# Sequence variants of an antibody Fv against a bacterial PIN domain-containing protein

The target is a bacterial PIN domain-containing protein.

Target sequence: MRRDRYLFDTHALIFWSNKLSVSAEFITFFDEQDRQGTLFVSSISFWEIAFLVQKKRLDLTDVHAWKNELFHHTNLHLIDPSASDMIDSTMLPPHHQDPFDRLLITQANRNGLILVTRDLEIQKYEVARIWL

Starting Fv, numbered sequentially along each chain: VH: QVQLVQSGAEVKKPGSSVKVSCKASGGTISYYIIHWVRQAPGQGLEWIGRIVLMLDIENYNQKFKGRATITADKSTSTAYMELSSLRSEDTAVYYCARDIGIGPSPIAYWGQGTLVTVSS VL: QIQLTQSPSSLSASVGDRVTITCSASSSILGVYWYQQKPGKAPKAWIYYTNKLESGVPSRFSGSGSGTDYTLTISSLQPEDFATYYCQQNSNDLFTFGGGTKVEIK

Predicted starting complex, target first:
């Protein structure tokens, strides 16, 4: 039996990596998934983080240095969207306008990953999802 | 490995303020969490608060009732804790500690401590 | 705000003794962290997620518990284990330490 595998959305990545506004259950569970090598992040999340820094929504002076530190201390698997993922994300029902989230939904479905998100608009899509 | 170096000991009068610094050497603090913890002589550890530098968010122990202010200067990789309206029971060693957010323990890497003595 | 009560506040034991320290929370929590502190030194992270040893921590140490009641156990006390031990929890972005348990070697 294949273990469940998880894809963080961008906010889940930020909150998990800072132990901020998440339960002890969330932290314990996803720390264990990281240890087991079943936790994924998309390169799309780093694109979104870079925009959040430009918009002054995150105060991070070097996004590359943070990314390198993150992967140095974790077993996170990085996935990149394909051209097909990008095209297919535009074909999702129009419940959610955020292209970052639409790409994450598409990647989660394509790769058989459970999307880690608390965004209520994502409930409207056919995607496996969790928030503890 | 990033080292935390704190400012030197201070002697303060009741009613005044103290500002303790905590400088990271060998790296930047811009994506860390910095905690402040104090320990009165012969007493236990007491969490004061933290700053999440990526988000510029602070959380404080209610006991300090707005007397504590935690700030940072990312250009100098230095965090600060200011405690106002000092009383004799504020005499303690004040520690900064970094939490890299990722990893097993939340308050794992400590500075050397700063003794603050409040006496008339 | 969650309070942690450690018991006993101090104890004396002989080398080779089994030592148990308790940490009780005012309401249910999902786990604790333990720290070791020696006189004149900053605390060291010791046990995380209730029962997992930090790197370099001897296997004679163990942690257990759930809900409101947690323990740290030293199966065979050694002279280097003389220290004060603190439990710690974090929930709702707030952090709390227990009052500490001082372990003295007879």
């Amino acid at each position: 039996m294949r273990r469940d595998r998880y894809l963080f959305d961008t906010h889940a990545l930020i909150f998990w990596s800072n132990k901020l506004s998440v339960s002890a259950e969330f932290i314990t569970f996803f720390d264990e998934q990281d240890r087991q090598g079943t936790l994924f992040v998309s390169s799309i999340s780093f694109w979104e983080i870079a925009f959040l820094v430009q918009k002054k929504r995150l105060d991070l002076t070097d996004v590359h240095a943070w990314k390198n530190e993150l992967f140095h201390h974790t077993n996170l698997h990085l996935i990149d969207p394909s051209a097909s993922d990008m095209i297919d994300s535009t074909m999702l029902p129009p419940h959610h306008q955020d292209p970052f989230d639409r790409l994450l939904i598409t990647q989660a479905n394509r790769n058989g990953l459970i999307l880690v998100t608390r965004d209520l608009e994502i409930q409207k899509y056919e995607v496996a999802r969790i928030w503890l | 490995q990033v080292q935390l170096v704190q400012s030197g000991a201070e002697v303060k009068k009741p009613g005044s303020s103290v500002k303790v610094s905590c400088k990271a050497s060998g790296g930047t603090i811009s994506y860390y969490i910095i905690h402040w913890v104090r320990q009165a002589p012969g007493q236990g550890l007491e969490w004061i608060g933290r700053i999440v530098l990526m988000l510029d968010i602070e959380n404080y122990n209610q006991k300090f009732k707005g007397r504590a202010t935690i700030t940072a200067d990312k250009s100098t990789s230095t965090a600060y804790m200011e405690l106002s309206s000092l009383r004799s029971e504020d005499t303690a060693v004040y520690y900064c500690a970094r939490d890299i957010g990722i990893g097993p323990s939340p308050i794992a890497y400590w500075g050397q401590g700063t003794l603050v003595t409040v006496s008339s | 705000q969650i309070q942690l009560t450690q018991s006993p506040s101090s104890l004396s034991a002989s080398v080779g003794d089994r030592v148990t320290i308790t940490c009780s929370a005012s309401s249910s929590i999902l786990g604790v962290y333990w720290y070791q502190q020696k006189p004149g030194k900053a605390p060291k992270a010791w046990i995380y997620y209730t029962n997992k040893l930090e790197s370099g921590v001897p296997s004679r140490f163990s942690g257990s518990g759930s809900g409101t009641d947690y323990t740290l156990t030293i199966s065979s006390l050694q002279p280097e284990d003389f220290a004060t031990y603190y439990c710690q929890q974090n929930s709702n972005d707030l952090f709390t330490f227990g009052g500490g348990t001082k372990v003295e070697i007879k």

All structures and effects of edits are inferred from computed predictions, and none is measured.

## 1. Heavy Y31F, R50Y, M54Y and I102Y

Heavy Y31F, R50Y, M54Y and I102Y together are predicted to impair binding. The edits remove a hydroxyl from CDR-H1 and put aromatic rings into CDR-H2 and CDR-H3. Neither this mutant nor the starting design is placed reliably on the target, so contacts cannot explain the result. The starting design remains the current lead.

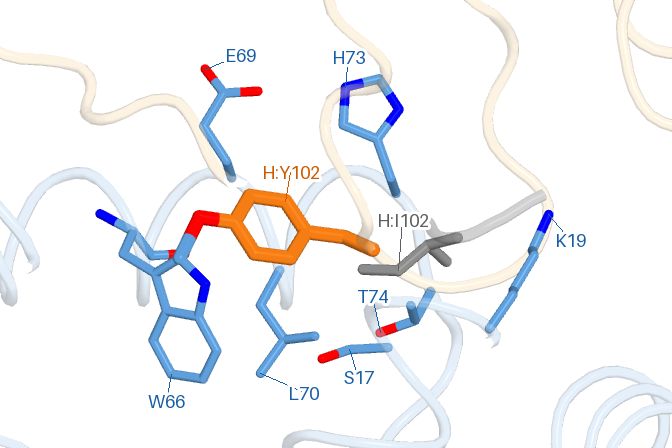
Heavy I102Y is shown with the old side chain in gray, the new one in orange and target residues, including Ser17, Leu70, His73 and Thr74, in blue. Here and below, any dashes link polar atoms that lie close in one sampled model; only those that persist from model to model count as bonds in the text.

## 2. Heavy Y31D

With heavy Y31D, predicted affinity falls. An aromatic ring in CDR-H1 gives way to a short, charged side chain. Loss of packing surface may be the cause, but both poses are too uncertain to confirm it, and the edit is dropped.

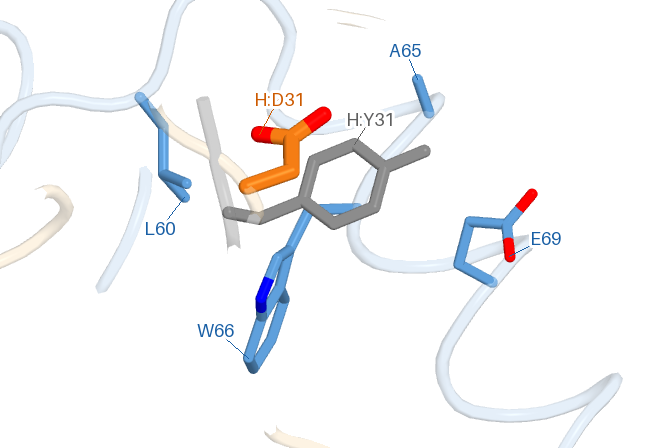
Heavy Y31D is shown with target Leu60, Ala65, Trp66 and Glu69.

## 3. Heavy D99N

Heavy D99N is disfavored by the calculation. The amide keeps roughly the shape of this CDR-H3 aspartate while removing its charge, which suggests that the charge matters. Neither model is dependable enough to identify a partner, and heavy Asp99 stays.

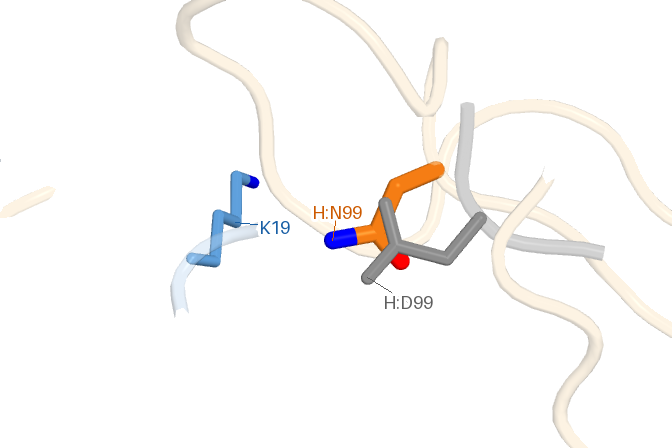
Heavy D99N is shown with target Lys19.

## 4. Heavy Y32H

Heavy Y32H leaves computed binding about the same. The smaller, more polar ring finds no consistent partner on the target, and the original tyrosine has no reliable pose for comparison. The current lead is unchanged.

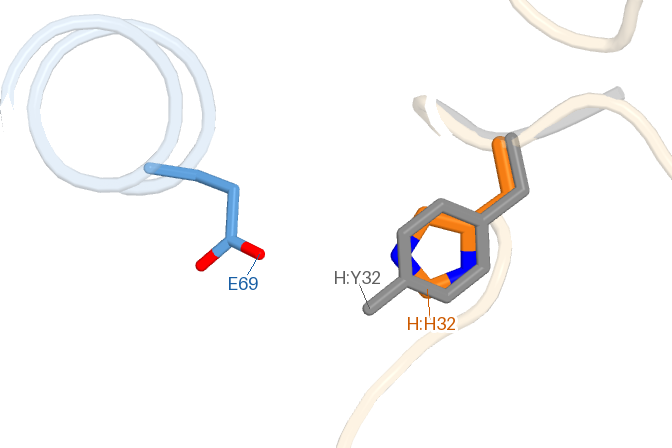
Heavy Y32H is shown with target Glu69.

## 5. Light N90L

Light N90L is predicted to improve binding greatly. The previously uncertain complex now has a defined pose, with light Leu90 of CDR-L3 resting against target Lys19. A lysine has a long hydrocarbon stem beneath its charged tip, and leucine plausibly suits that stem better than a polar amide does. This mutant becomes the current lead.

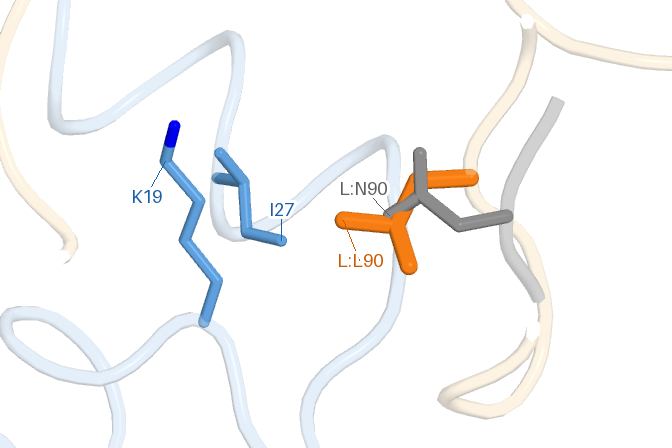
Light N90L is shown with target Lys19 and Ile27.

## 6. Heavy S30V, R50K and V52L with light Y49V

When heavy S30V, R50K and V52L are combined with light Y49V, computed binding goes down sharply. In the current lead, heavy Ser30 hydrogen-bonds to the target backbone at Thr61, and heavy Arg50 does so at Asn18 and Lys19. Heavy Val52 lies against target Asn18, while light Tyr49 touches and hydrogen-bonds to target Asp31.

The mutant cannot be positioned reliably and is set aside. Valine has no hydroxyl, and lysine offers fewer hydrogen-bond donors than arginine, so lost polar contacts are a likely cause, although no single edit can be blamed.

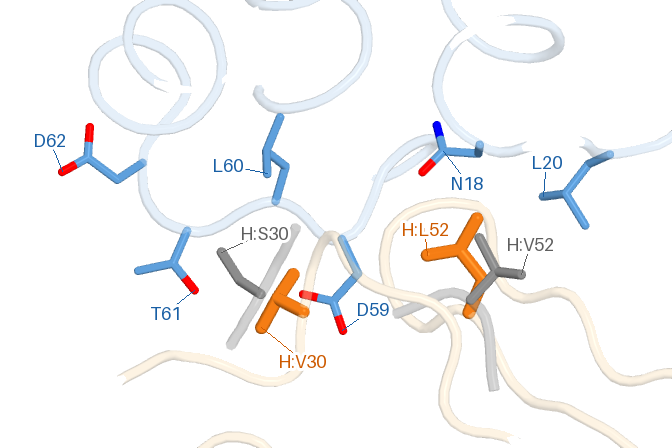
Heavy S30V and V52L are shown with target Asn18, Leu20 and Asp59 through Asp62.

## 7. Heavy T28S

Predicted affinity rises with heavy T28S. Threonine and serine both only graze target Thr61, so the local contact does not explain the gain. Elsewhere, heavy Val52 picks up target Leu20 and heavy Ile102 loses target Thr74, perhaps through a small shift of the loops. The edit joins light N90L in the current lead.

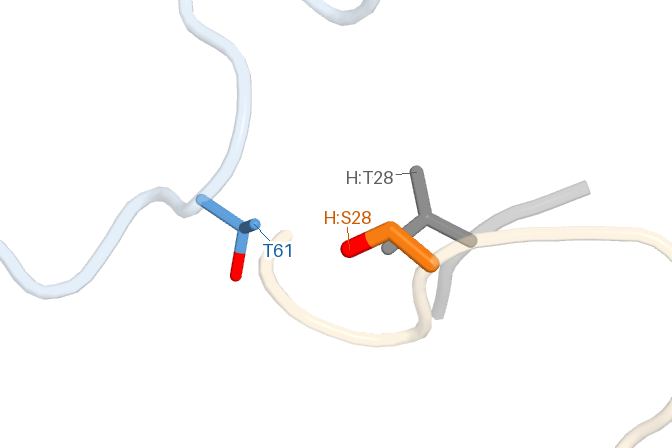
Heavy T28S is shown with target Thr61.

## 8. Light G31V

The calculation is essentially indifferent to light G31V. This CDR-L1 glycine has no persistent target contact, and valine only brushes target Thr28. A backbone hydrogen bond to target Lys19 passes from heavy Ser105 to heavy Gly101, possibly an even exchange. The current lead stays as it is.

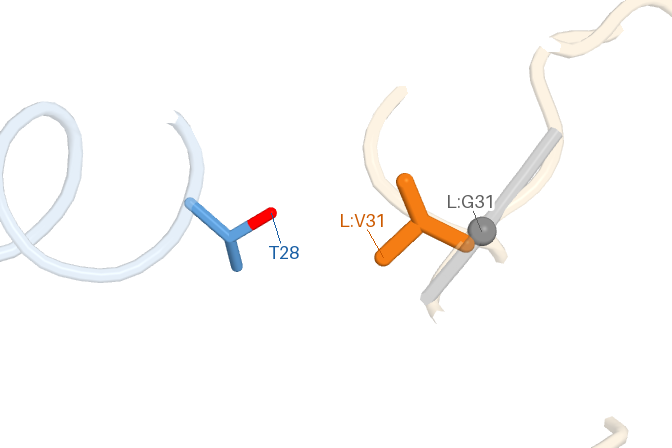
Light G31V is shown with target Thr28.

## 9. Heavy Y31F

On its own, heavy Y31F is predicted to destabilize the complex. Tyrosine lies against target Ala65, Trp66 and Glu69, whereas phenylalanine keeps only Trp66. Heavy Ser30 also loses its packing with target Leu60 and Thr61, although heavy Met54 gains target Ile14. In this background, the hydroxyl may help seat CDR-H1 along the target helix. The mutant is not carried forward.

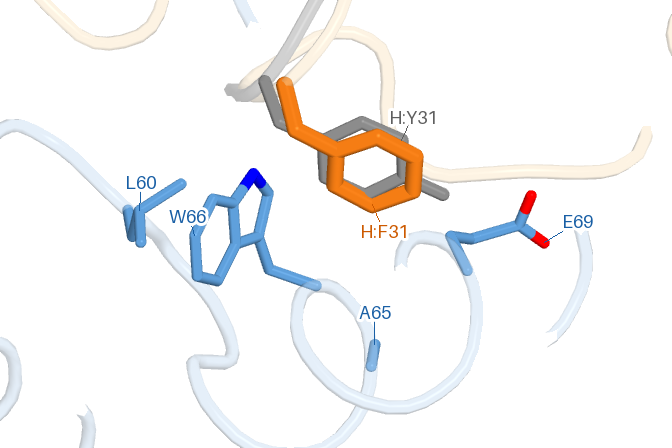
Heavy Y31F is shown with target Leu60, Ala65, Trp66 and Glu69.

## 10. Heavy S30Y

Heavy S30Y is strongly disfavored by the calculation. Serine fits against target Leu60 and Thr61 and hydrogen-bonds to the Thr61 backbone. Tyrosine touches target Asp59 and Thr61 but lacks that bond, probably because its ring holds the hydroxyl too far out. Heavy Ile102 regains target Thr74, and the bond to target Lys19 again moves from heavy Ser105 to Gly101. The current lead keeps serine.

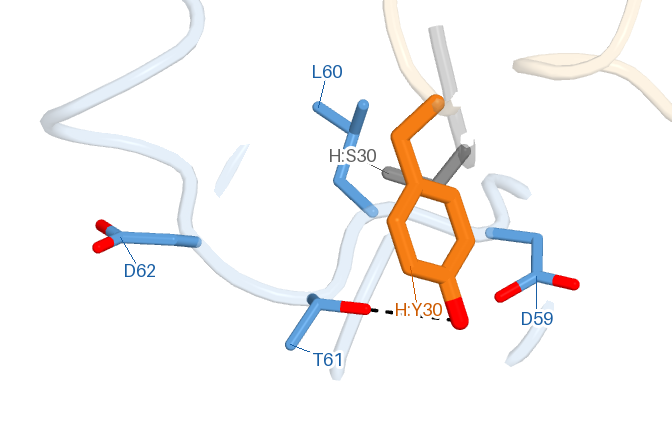
Heavy S30Y is shown with target Asp59, Leu60, Thr61 and Asp62.

## 11. Heavy S30N

With heavy S30N, predicted affinity falls, though less steeply than with tyrosine. Asparagine preserves the packing against target Leu60 and Thr61, but bonds to the backbone of target Asp59 instead of Thr61. A compact polar group thus seems less disruptive than a ring, with serine's shorter reach fitting this loop better still. The edit is dropped.

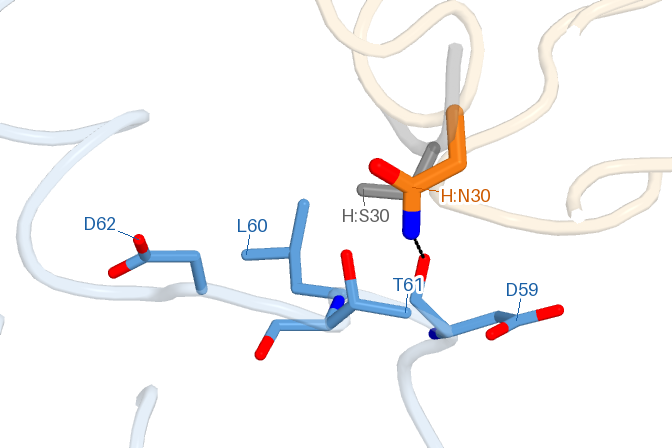
Heavy S30N is shown with target Asp59, Leu60, Thr61 and Asp62.

## 12. Heavy Y31F and D56N with light L30H and G31V

Heavy Y31F and D56N, together with light L30H and G31V, are predicted to stabilize the complex. Heavy Phe31 keeps the tyrosine's contacts with target Ala65, Trp66 and Glu69 and adds Leu60. Heavy Asp56 has no regular partner, whereas Asn56 hydrogen-bonds to target Asp59, plausibly also relieving repulsion between two acids.

Light His30 retains the leucine's contacts with target Ala24 and Glu25 and extends to Thr28, which light Val31 now meets as well. At target Lys19, packing by heavy Pro106 appears and the backbone bond from heavy Ser105 disappears.

Alone, heavy Y31F is disfavored and light G31V is neutral, so the gain presumably comes from the other edits or from the combination. All four enter the current lead.

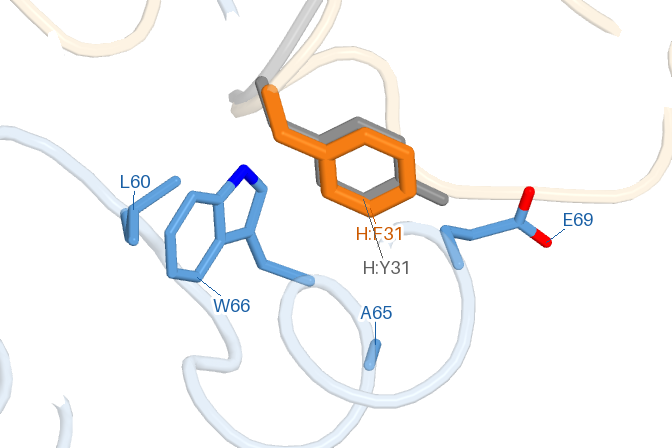
Heavy Y31F is shown with target Leu60, Ala65, Trp66 and Glu69.

## 13. Heavy V52L, I100E and G101P with light H30I

Heavy V52L, I100E and G101P with light H30I are predicted to impair binding severely. In the current lead, heavy Val52 contacts target Asn18 and Leu20, heavy Ile100 contacts target His73, and light His30 covers target Ala24, Glu25 and Thr28. The backbone of heavy Gly101 hydrogen-bonds to target Lys19.

The mutant has no trustworthy pose and is discarded. Proline may distort CDR-H3, and glutamate puts a charge at a packing position, but the individual effects cannot be separated.

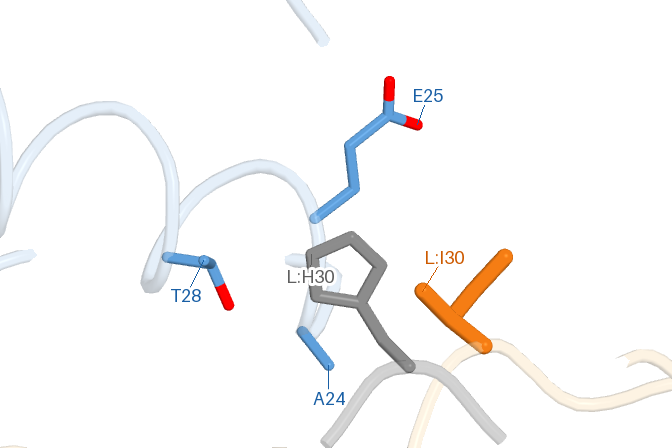
Light H30I is shown with target Ala24, Glu25 and Thr28.

## 14. Heavy S28Q

Predicted affinity holds roughly steady with heavy S28Q. Serine skims target Thr61, and the longer glutamine also reaches target Asp62 and Ala65, but just as lightly. Extra reach at the edge of the interface appears to add little, and serine is retained.

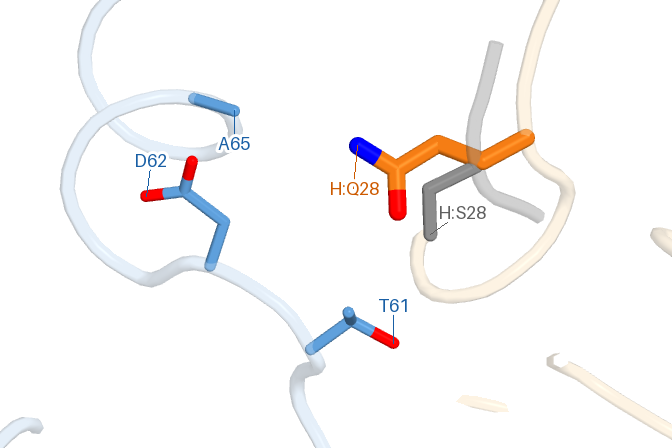
Heavy S28Q is shown with target Thr61, Asp62 and Ala65.

## 15. Heavy S28N, S30L, I33L and M54D

With heavy S28N, S30L, I33L and M54D, computed binding goes down by a large margin. Heavy Asn28 gains a hydrogen bond to target Glu69, and heavy Leu33 keeps the contact with target Asn18. Heavy Leu30, however, trades the hydrogen bond to target Thr61 for packing against Trp66.

Heavy Met54 nestles among target Ile14, Leu58, Leu60 and Trp66 and forms a backbone-to-backbone hydrogen bond with Asp59; aspartate keeps only Leu60. Heavy Phe31, Val52 and Pro106 also lose target Ala65, Leu20 and Lys19, respectively. A charge in the hydrophobic patch is probably costly, though its effect is not isolated. The current lead stands.

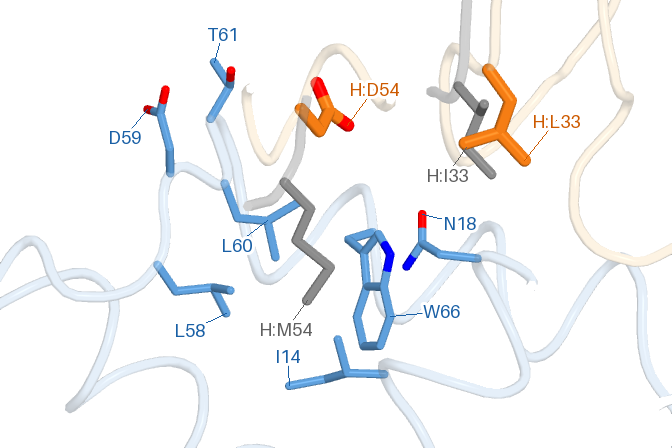
Heavy M54D and I33L are shown with target Ile14, Asn18, Leu58 through Thr61 and Trp66.

## Final design and target preferences

The best design is mutant 12, with far better predicted binding than the start and a confidently modelled interface. It carries heavy T28S, Y31F and D56N and light L30H, G31V and N90L.

Final sequence: VH: QVQLVQSGAEVKKPGSSVKVSCKASGGSISFYIIHWVRQAPGQGLEWIGRIVLMLNIENYNQKFKGRATITADKSTSTAYMELSSLRSEDTAVYYCARDIGIGPSPIAYWGQGTLVTVSS VL: QIQLTQSPSSLSASVGDRVTITCSASSSIHVVYWYQQKPGKAPKAWIYYTNKLESGVPSRFSGSGSGTDYTLTISSLQPEDFATYYCQQLSNDLFTFGGGTKVEIK

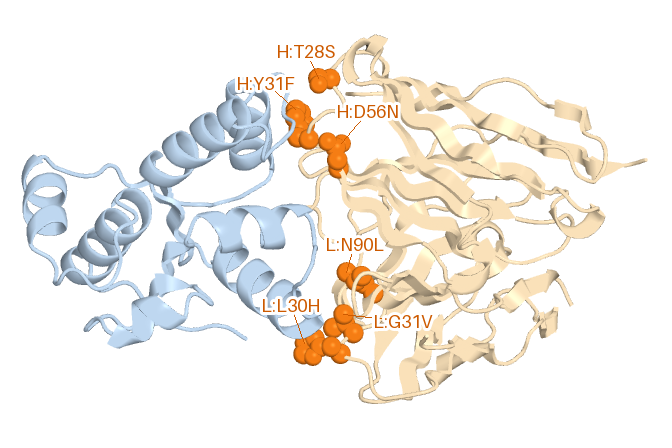
The whole final complex is shown with the target in pale blue, the binder in pale orange and side chains that differ from the start as orange spheres.

The predictions favor surrounding target Lys19 with mixed chemistry: nonpolar packing from light Leu90 and heavy Pro106, a salt bridge from heavy Asp99, and hydrogen bonds from heavy Arg50 and the Gly101 backbone. Single edits support the leucine and the aspartate.

Hydrophobic side chains carry much of the remaining modelled interface. Heavy Met54 and Leu55 cover target Ile14 and Leu58, heavy Val52 and Ile57 meet target Leu20, and heavy Ile100 and Ile102 gather around target His73. An aromatic ring at heavy position 31 lies against target Trp66, with phenylalanine favored only alongside other edits.

At the target loop from Asp59 to Thr61, the predictions favor a small hydroxyl at heavy position 30, while heavy Asn56 and framework Lys74 complement the acid. Light His30, Val31 and Tyr49 line the target helix from Ala24 to Asp31, though their individual benefit is not established.

The calculations argue against enlarging heavy Ser30, neutralizing heavy Asp99 or placing an acid at heavy position 31. On the weaker evidence of combined edits, they also disfavor acids in place of heavy Met54 or Ile100, proline at heavy Gly101, and replacement of heavy Arg50 or Val52.